# Recognising a strand-rich face of Immunity protein 50

The target is Immunity protein 50 from Mucilaginibacter, or possibly one domain of it. Its binding site consists mostly of β-strands, where hydrophobic side chains lie among serines, threonines and several acidic residues. A 78-residue minibinder meets this surface with three strands and adjoining loop residues.

Target sequence: MDKIYDILLGNTKIGTTGFENADPPMGVVLGKISFIADIFDYSFFRDYCVNNDIGFQEDNVLKLIATNEVPDLHVFDVSGLEIKGLAATISGMDDDEYLITVEGIPYPFYEEEFPHHFKAYFKTGTN

Starting binder sequence: MITIDDFAEYVYDRLVDKPYDDEVYEEVREELAEFVENDEELEGVSLFPMESGKGVQVTYYFKDGRVQVVIVPLIKRR

All structures and outcomes described here are computed predictions, and none has been measured. Each variant is made from the running best, initially the starting binder, and compared with it.

## The three strands and the loop after strand 1

In F48L+I71S, the outgoing F48 on binder strand 1 rests against target N21, A22 and L30. I71 on strand 3 contacts target L64, S91 and G92 and makes a backbone hydrogen bond to target Q57. Predicted affinity goes down sharply, and no reliable bound arrangement emerges. Shrinking both side chains probably sacrifices hydrophobic burial, though their effects cannot be separated.

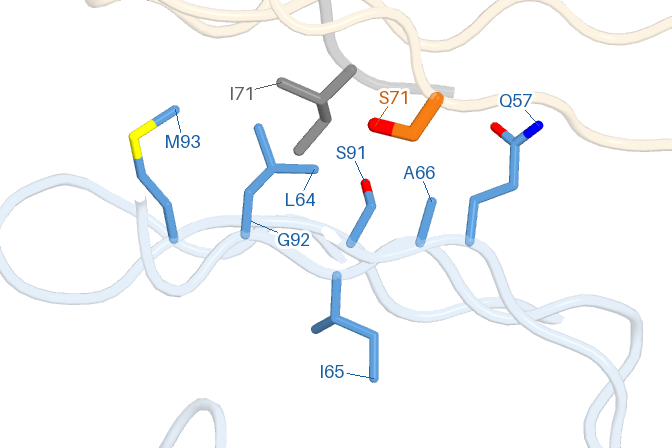
I71S near target Q57, L64 and S91, with the old side chain gray, the new one orange and target residues blue. Only one of the repeated predictions is pictured each time, with dashes for its possible hydrogen bonds; the text goes by what most predictions agree on, which may be fewer bonds.

K54N+P73Y replaces a loop lysine that grazes target M93, D95 and D96, and a strand 3 proline lying against target L62 and L64. The pair is a neutral change for predicted binding and is not kept. N54 hydrogen-bonds to target D96, while Y73 touches target L62 and M93. Binder Y61 loses its hydrogen bond to target D23, so gains and losses may cancel.

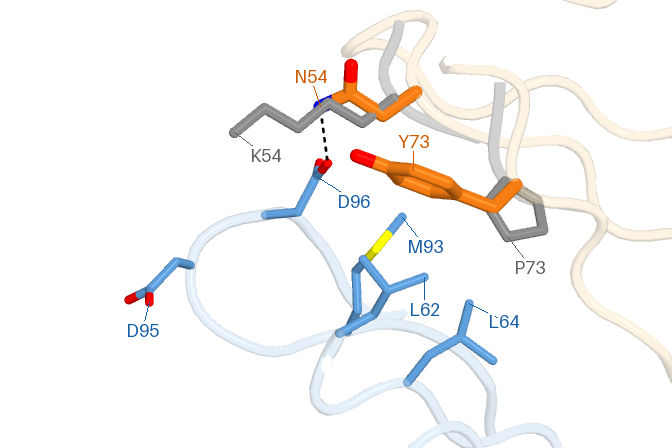
K54N+P73Y beside target L62, L64, M93 and D96.

Q57M+I71S combines the serine at position 71 with replacement of binder Q57, a strand 2 residue that hydrogen-bonds to target S91 and T101 and touches L99. Should the pair be adopted, the target is predicted to be held far more weakly. The model finds no dependable pose. Methionine cannot reproduce the amide's hydrogen bonds, but the recurrence of I71S makes that substitution suspect too.

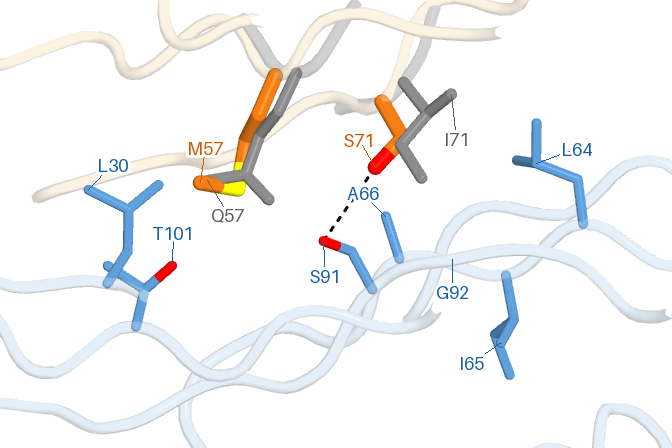
Q57M+I71S with target L30, L64, S91 and T101.

K54W+V70M changes two lightly engaged residues: the lysine near target M93, D95 and D96, and a strand 3 valine near target Q57 and A66. The pair is expected to lower affinity. M70 settles against target Q57, but W54 makes little contact, and binder M50 and S52 each lose an interaction with target D96. The loop may accommodate tryptophan poorly.

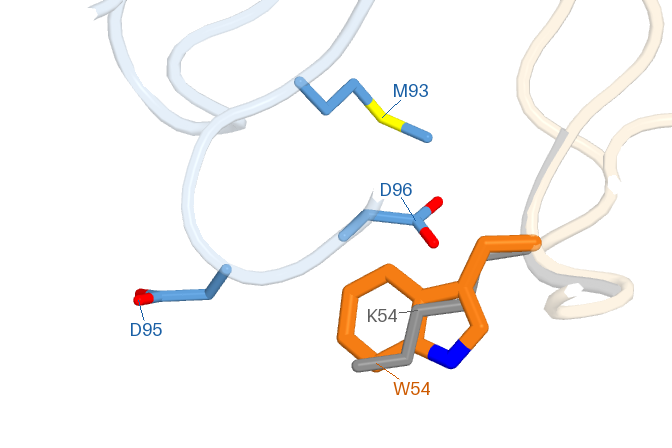
K54W, from K54W+V70M, near target M93, D95 and D96.

K54W alone replaces the same loosely contacting lysine and retains V70. The predicted strength of binding shrinks. W54 now lies against target M93, yet the backbone hydrogen bond between binder S52 and target D96 again disappears. Tryptophan is therefore enough to cause a loss, perhaps by displacing the loop or removing a positive charge beside two aspartates.

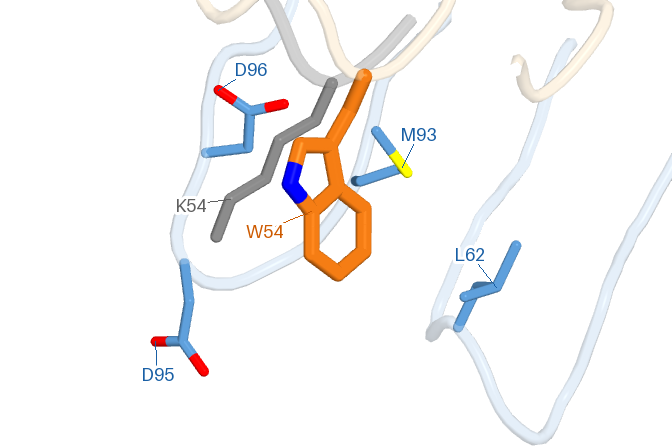
K54W alone, with target L62, M93, D95 and D96.

## Along strands 2 and 3

V67H+V69Q alters strand 3, where V67 contacts target E103 and V69 only skims target A66, T89 and S91. Predicted affinity goes down. H67 nevertheless hydrogen-bonds to target E103, and Q69 to target T89 and T101. Polar groups must shed water to enter an interface, and these bonds may not repay that cost.

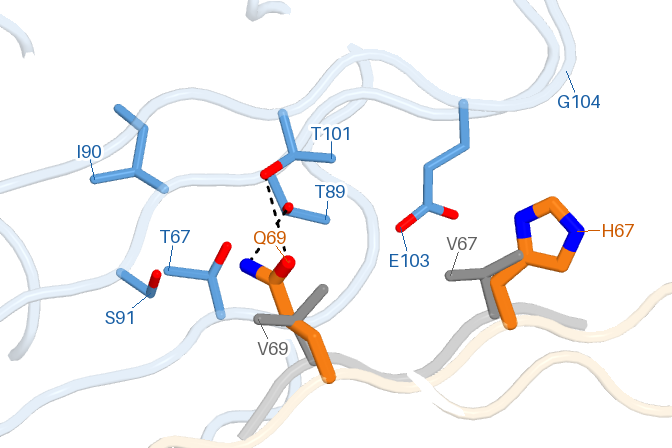
V67H+V69Q facing target T89, T101 and E103.

Y61P+V69E changes the same V69 along with strand 2 residue Y61, which hydrogen-bonds to target D23 and covers M26 and V28. The pair is a large setback for predicted binding, leaving no trustworthy complex. Proline lacks the backbone NH used in strand pairing, and glutamate may bring a charge into a partly buried position. Either could be responsible.

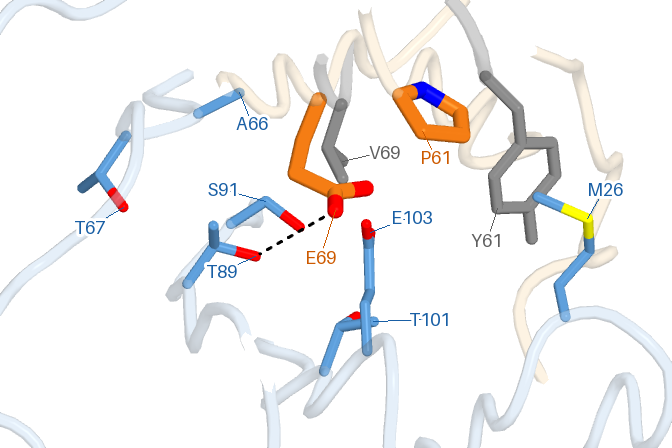
Y61P+V69E with target M26, T89, T101 and E103.

I71L+P73A exchanges the isoleucine over target L64, S91 and G92, and the proline against target L62 and L64. With both adopted, the target is predicted to be held more tightly, and this variant becomes the running best. L71 preserves the isoleucine's contacts, including the backbone bond to target Q57, whereas A73 scarcely reaches the two leucines. Binder F48 gains contact with target D23 and V28, and the backbone bond of binder S52 moves from target D96 to E97. The binder may seat better overall, but neither substitution can be credited alone.

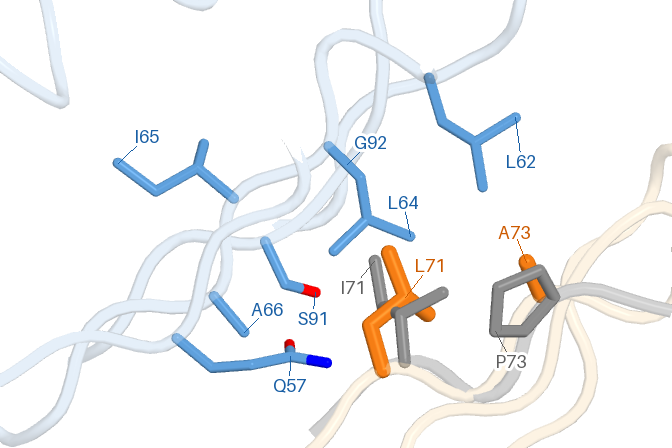
I71L+P73A beside target Q57, L62, L64 and S91.

E51M+L71Y replaces the new leucine over target L64 and the loop residue E51, which forms a salt bridge with target K32 and a backbone bond to the like-charged target E97. The pair is expected to lower affinity greatly. M51 keeps the backbone bond but loses the salt bridge. Y71 retains the leucine's contacts and reaches target M93, which binder M50 no longer touches. Lost charge pairing, crowding by the ring, or both could explain the result.

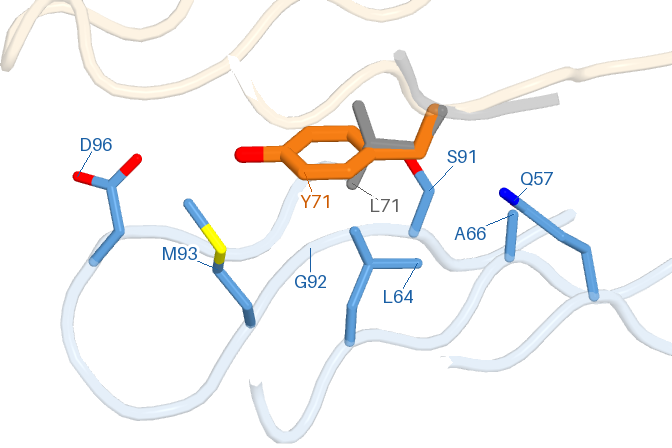
L71Y among target Q57, L64, S91 and M93.

T59A+Y61F modifies strand 2, where T59 has no persistent target contact and Y61 now rests on target M26 and E103. The predicted strength of binding shrinks markedly, and the binder cannot be placed with confidence. The earlier contacts do not explain so large an effect. One possibility is that alanine supports the strand less well than β-branched threonine.

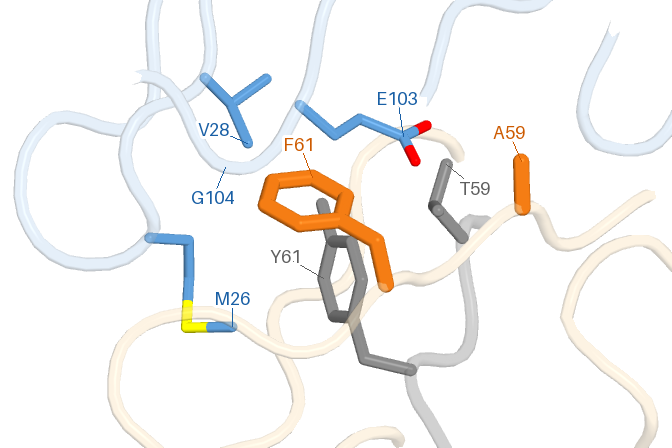
T59A+Y61F laid onto the earlier design's pose, near target M26, V28 and E103.

V67H alone replaces a valine that, in the running best, makes a backbone hydrogen bond to target E69. Predicted affinity stays about the same, and valine is retained. H67 again touches and hydrogen-bonds to target E103, while binder Y61 loses contact with that glutamate. This tolerance suggests that V69Q was the liability in V67H+V69Q, although the background has since changed.

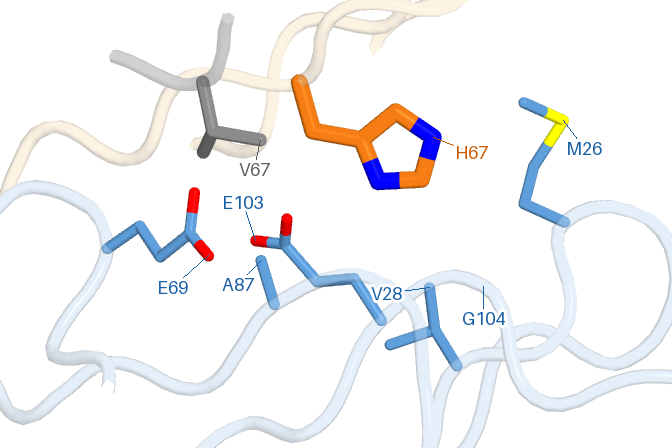
V67H with target E69, A87 and E103.

## Strand 1 and its neighbour

V45A shortens a strand 1 residue that only brushes target D23. Introduced into this binder, it is a large improvement for predicted binding and joins the running best. A45 is just as marginal a contact, but binder F48 gains packing against target A22, and binder Q57 against target L99. Direct contacts do not account for the gain; the smaller side chain may let the binder's sheet settle more favourably.

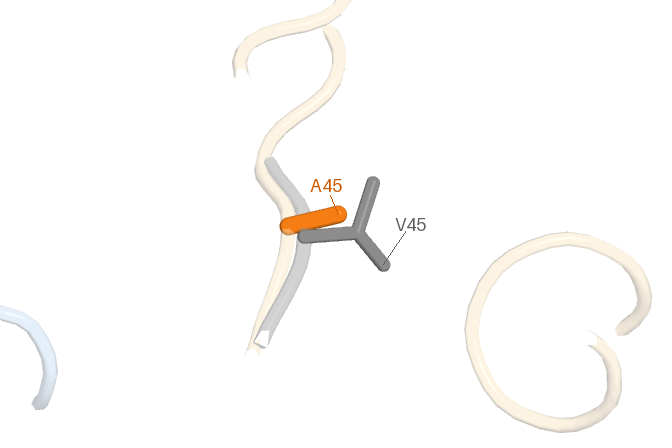
V45A, with no target residue close enough to be drawn.

Q57H replaces the binder glutamine that bridges target S91 and T101 and touches L99. Should it be adopted, the target is expected to be held more weakly. H57 keeps the bond to target S91 and the contact with L99, but loses T101. Backbone bonds from binder S52 and V69 to the target also disappear. A flexible amide probably spans the two hydroxyls better than a rigid ring.

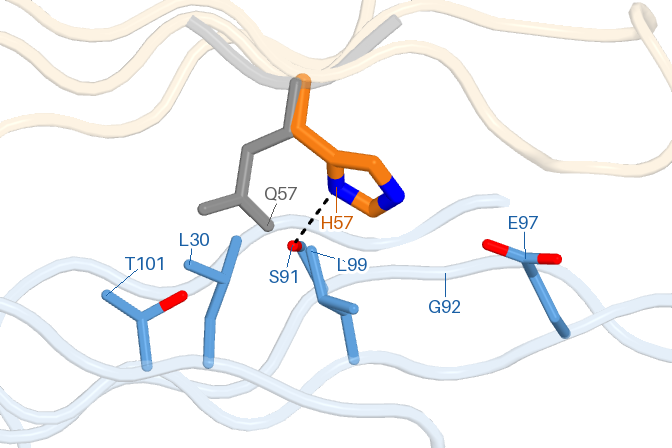
Binder Q57H facing target S91, L99 and T101.

F48I removes the aromatic ring lying over target A22, V28 and L30. It is expected to leave affinity essentially intact, and F48 stays. I48 contacts target N21 and L30, suggesting that this patch needs hydrophobic cover but not necessarily a ring.

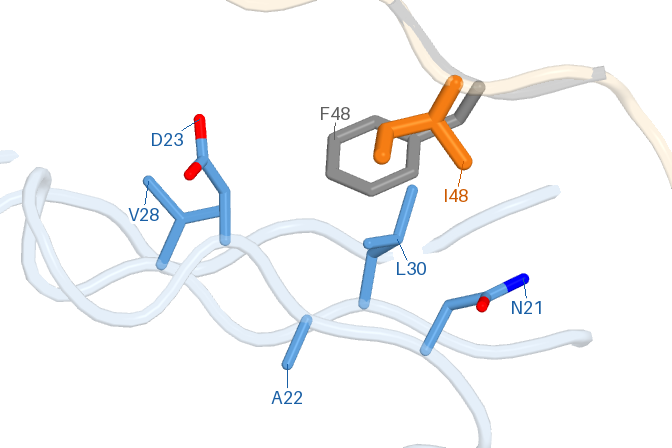
F48I over target N21, A22, V28 and L30.

## Around the acidic residues of the site

R66H+V67L changes neighbours on strand 3: R66 grazes target E69, and V67 bonds to it through the backbone. The predicted strength of binding shrinks greatly, with no credible bound pose. Losing a positive charge near the glutamate may matter, as may the different shape of leucine, but the pair does not distinguish them.

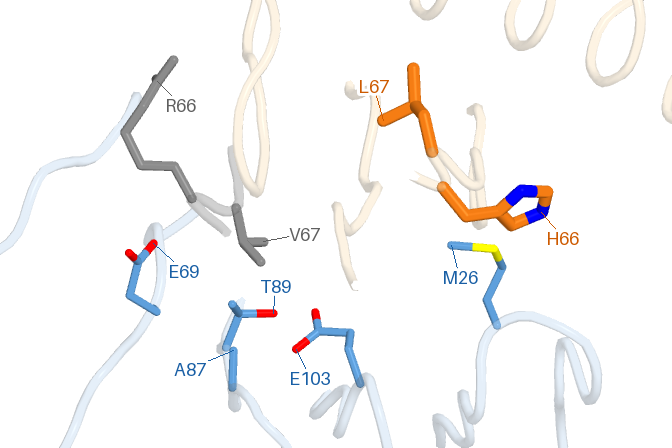
R66H+V67L laid onto the earlier design's pose, near target E69, A87 and E103.

K54R+Y61I replaces the lysine now resting against target D96 and the tyrosine covering target M26, V28 and E103. Predicted affinity goes up, and both substitutions enter the running best. R54 forms a salt bridge with target D96, which binder M50 also touches again, while I61 contacts only target M26. Arginine may secure the loop and β-branched isoleucine may suit the strand, though their shares are unresolved.

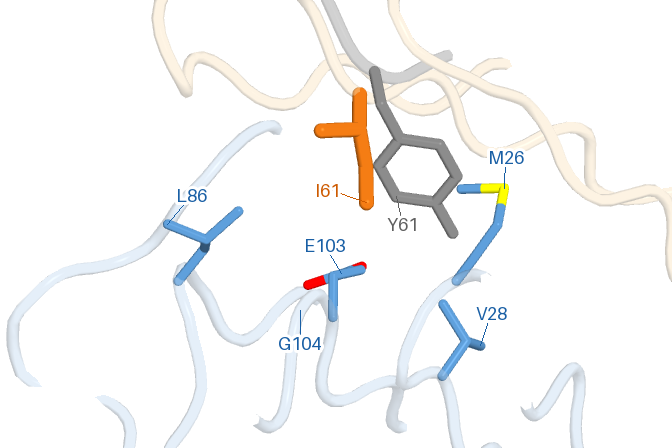
Y61I beside target M26, V28 and E103.

E51Y+V67F replaces the glutamate paired with target K32 and the valine that now contacts target A87 and E103 while bonding to E69. The pair is a severe setback for predicted binding, and no convincing complex results. As in E51M+L71Y, the salt-bridging carboxylate is removed and a ring is added to strand 3, so lost attraction and crowding both remain plausible.

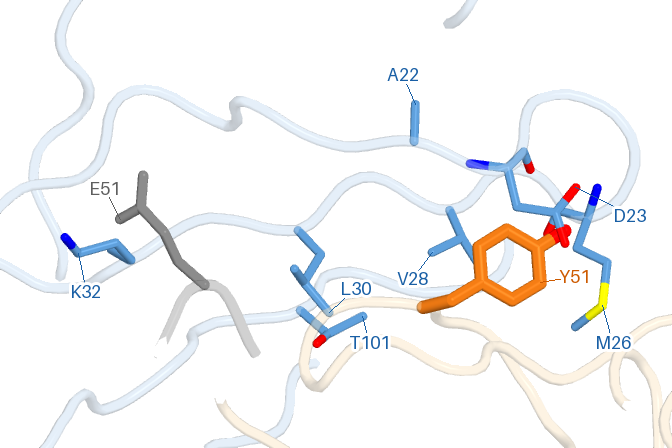
E51Y laid onto the earlier design's pose, with target V28, L30 and K32.

## The strand 3 edge and helix 2

Q68N+L71P shortens binder Q68, which touches target N68, and replaces the leucine that covers target L64, S91 and G92 and bonds to target Q57. With this pair, the target is predicted to be held more weakly. The new asparagine hydrogen-bonds to target N68. P71 touches target Q57, L64 and A66 but gives up the backbone bond and the contacts with S91 and G92. Proline's missing NH and short reach are likely causes.

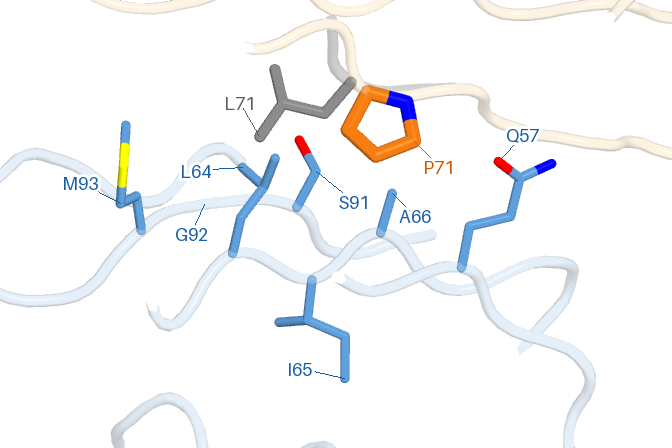
L71P with target Q57, L64, A66 and S91.

E34K+V70L reverses a charge on binder helix 2, where E34 has no lasting target contact, and enlarges the valine that skims target Q57 and A66. The pair is expected to leave affinity about where it is and is not carried forward. Neither new side chain engages the target more than its predecessor, which probably explains the indifference.

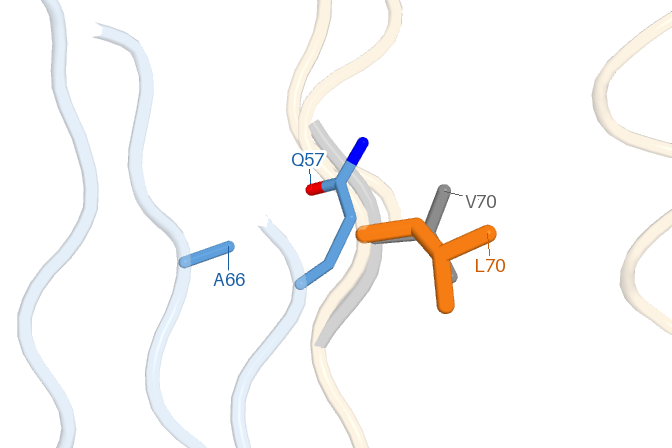
V70L near target Q57 and A66.

## The whole interface

The best design overall carries V45A+K54R+Y61I+I71L+P73A. Its predicted binding is far better than that of the starting binder, and its interface is modelled with confidence.

Final binder sequence: MITIDDFAEYVYDRLVDKPYDDEVYEEVREELAEFVENDEELEGASLFPMESGRGVQVTYIFKDGRVQVVLVALIKRR

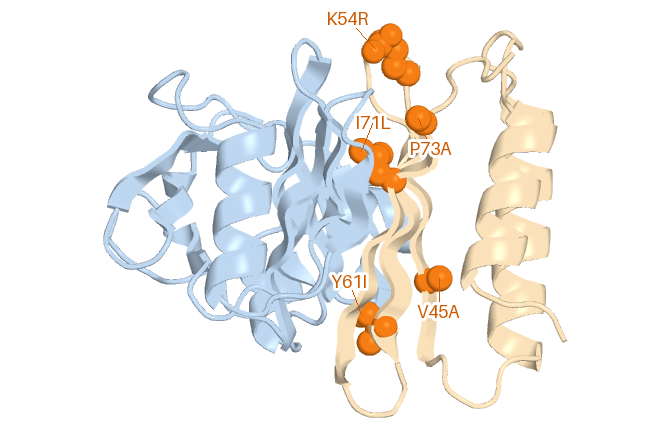
The final complex, with the target pale blue, the binder pale orange and side chains that differ from the start as orange spheres.

The predictions favour hydrophobic cover at three binder positions: phenylalanine or isoleucine at 48 over target L30, isoleucine at 61 against target M26, and leucine at 71 over target L64, S91 and G92. Strand 3 also supplies backbone hydrogen bonds from positions 67, 69 and 71 to target E69, N68 and Q57. Alanine is strongly favoured at 45 despite minimal contact, and it accompanies L71 at position 73.

Among polar binder residues, the predictions favour glutamine at 57 between target S91 and T101, glutamate at 51 beside target K32, and arginine at 54 beside target D96. The evidence for E51, R54, I61, L71 and A73 comes from paired substitutions.

Tryptophan at 54 and histidine at 57 each lower predicted affinity alone. Paired variants also argue against proline at 61 or 71, serine or tyrosine at 71, polar replacements for V69, and the combinations T59A+Y61F, R66H+V67L and E51Y+V67F. On this surface, the predictions reward the fit of the strands more consistently than an added side-chain hydrogen bond.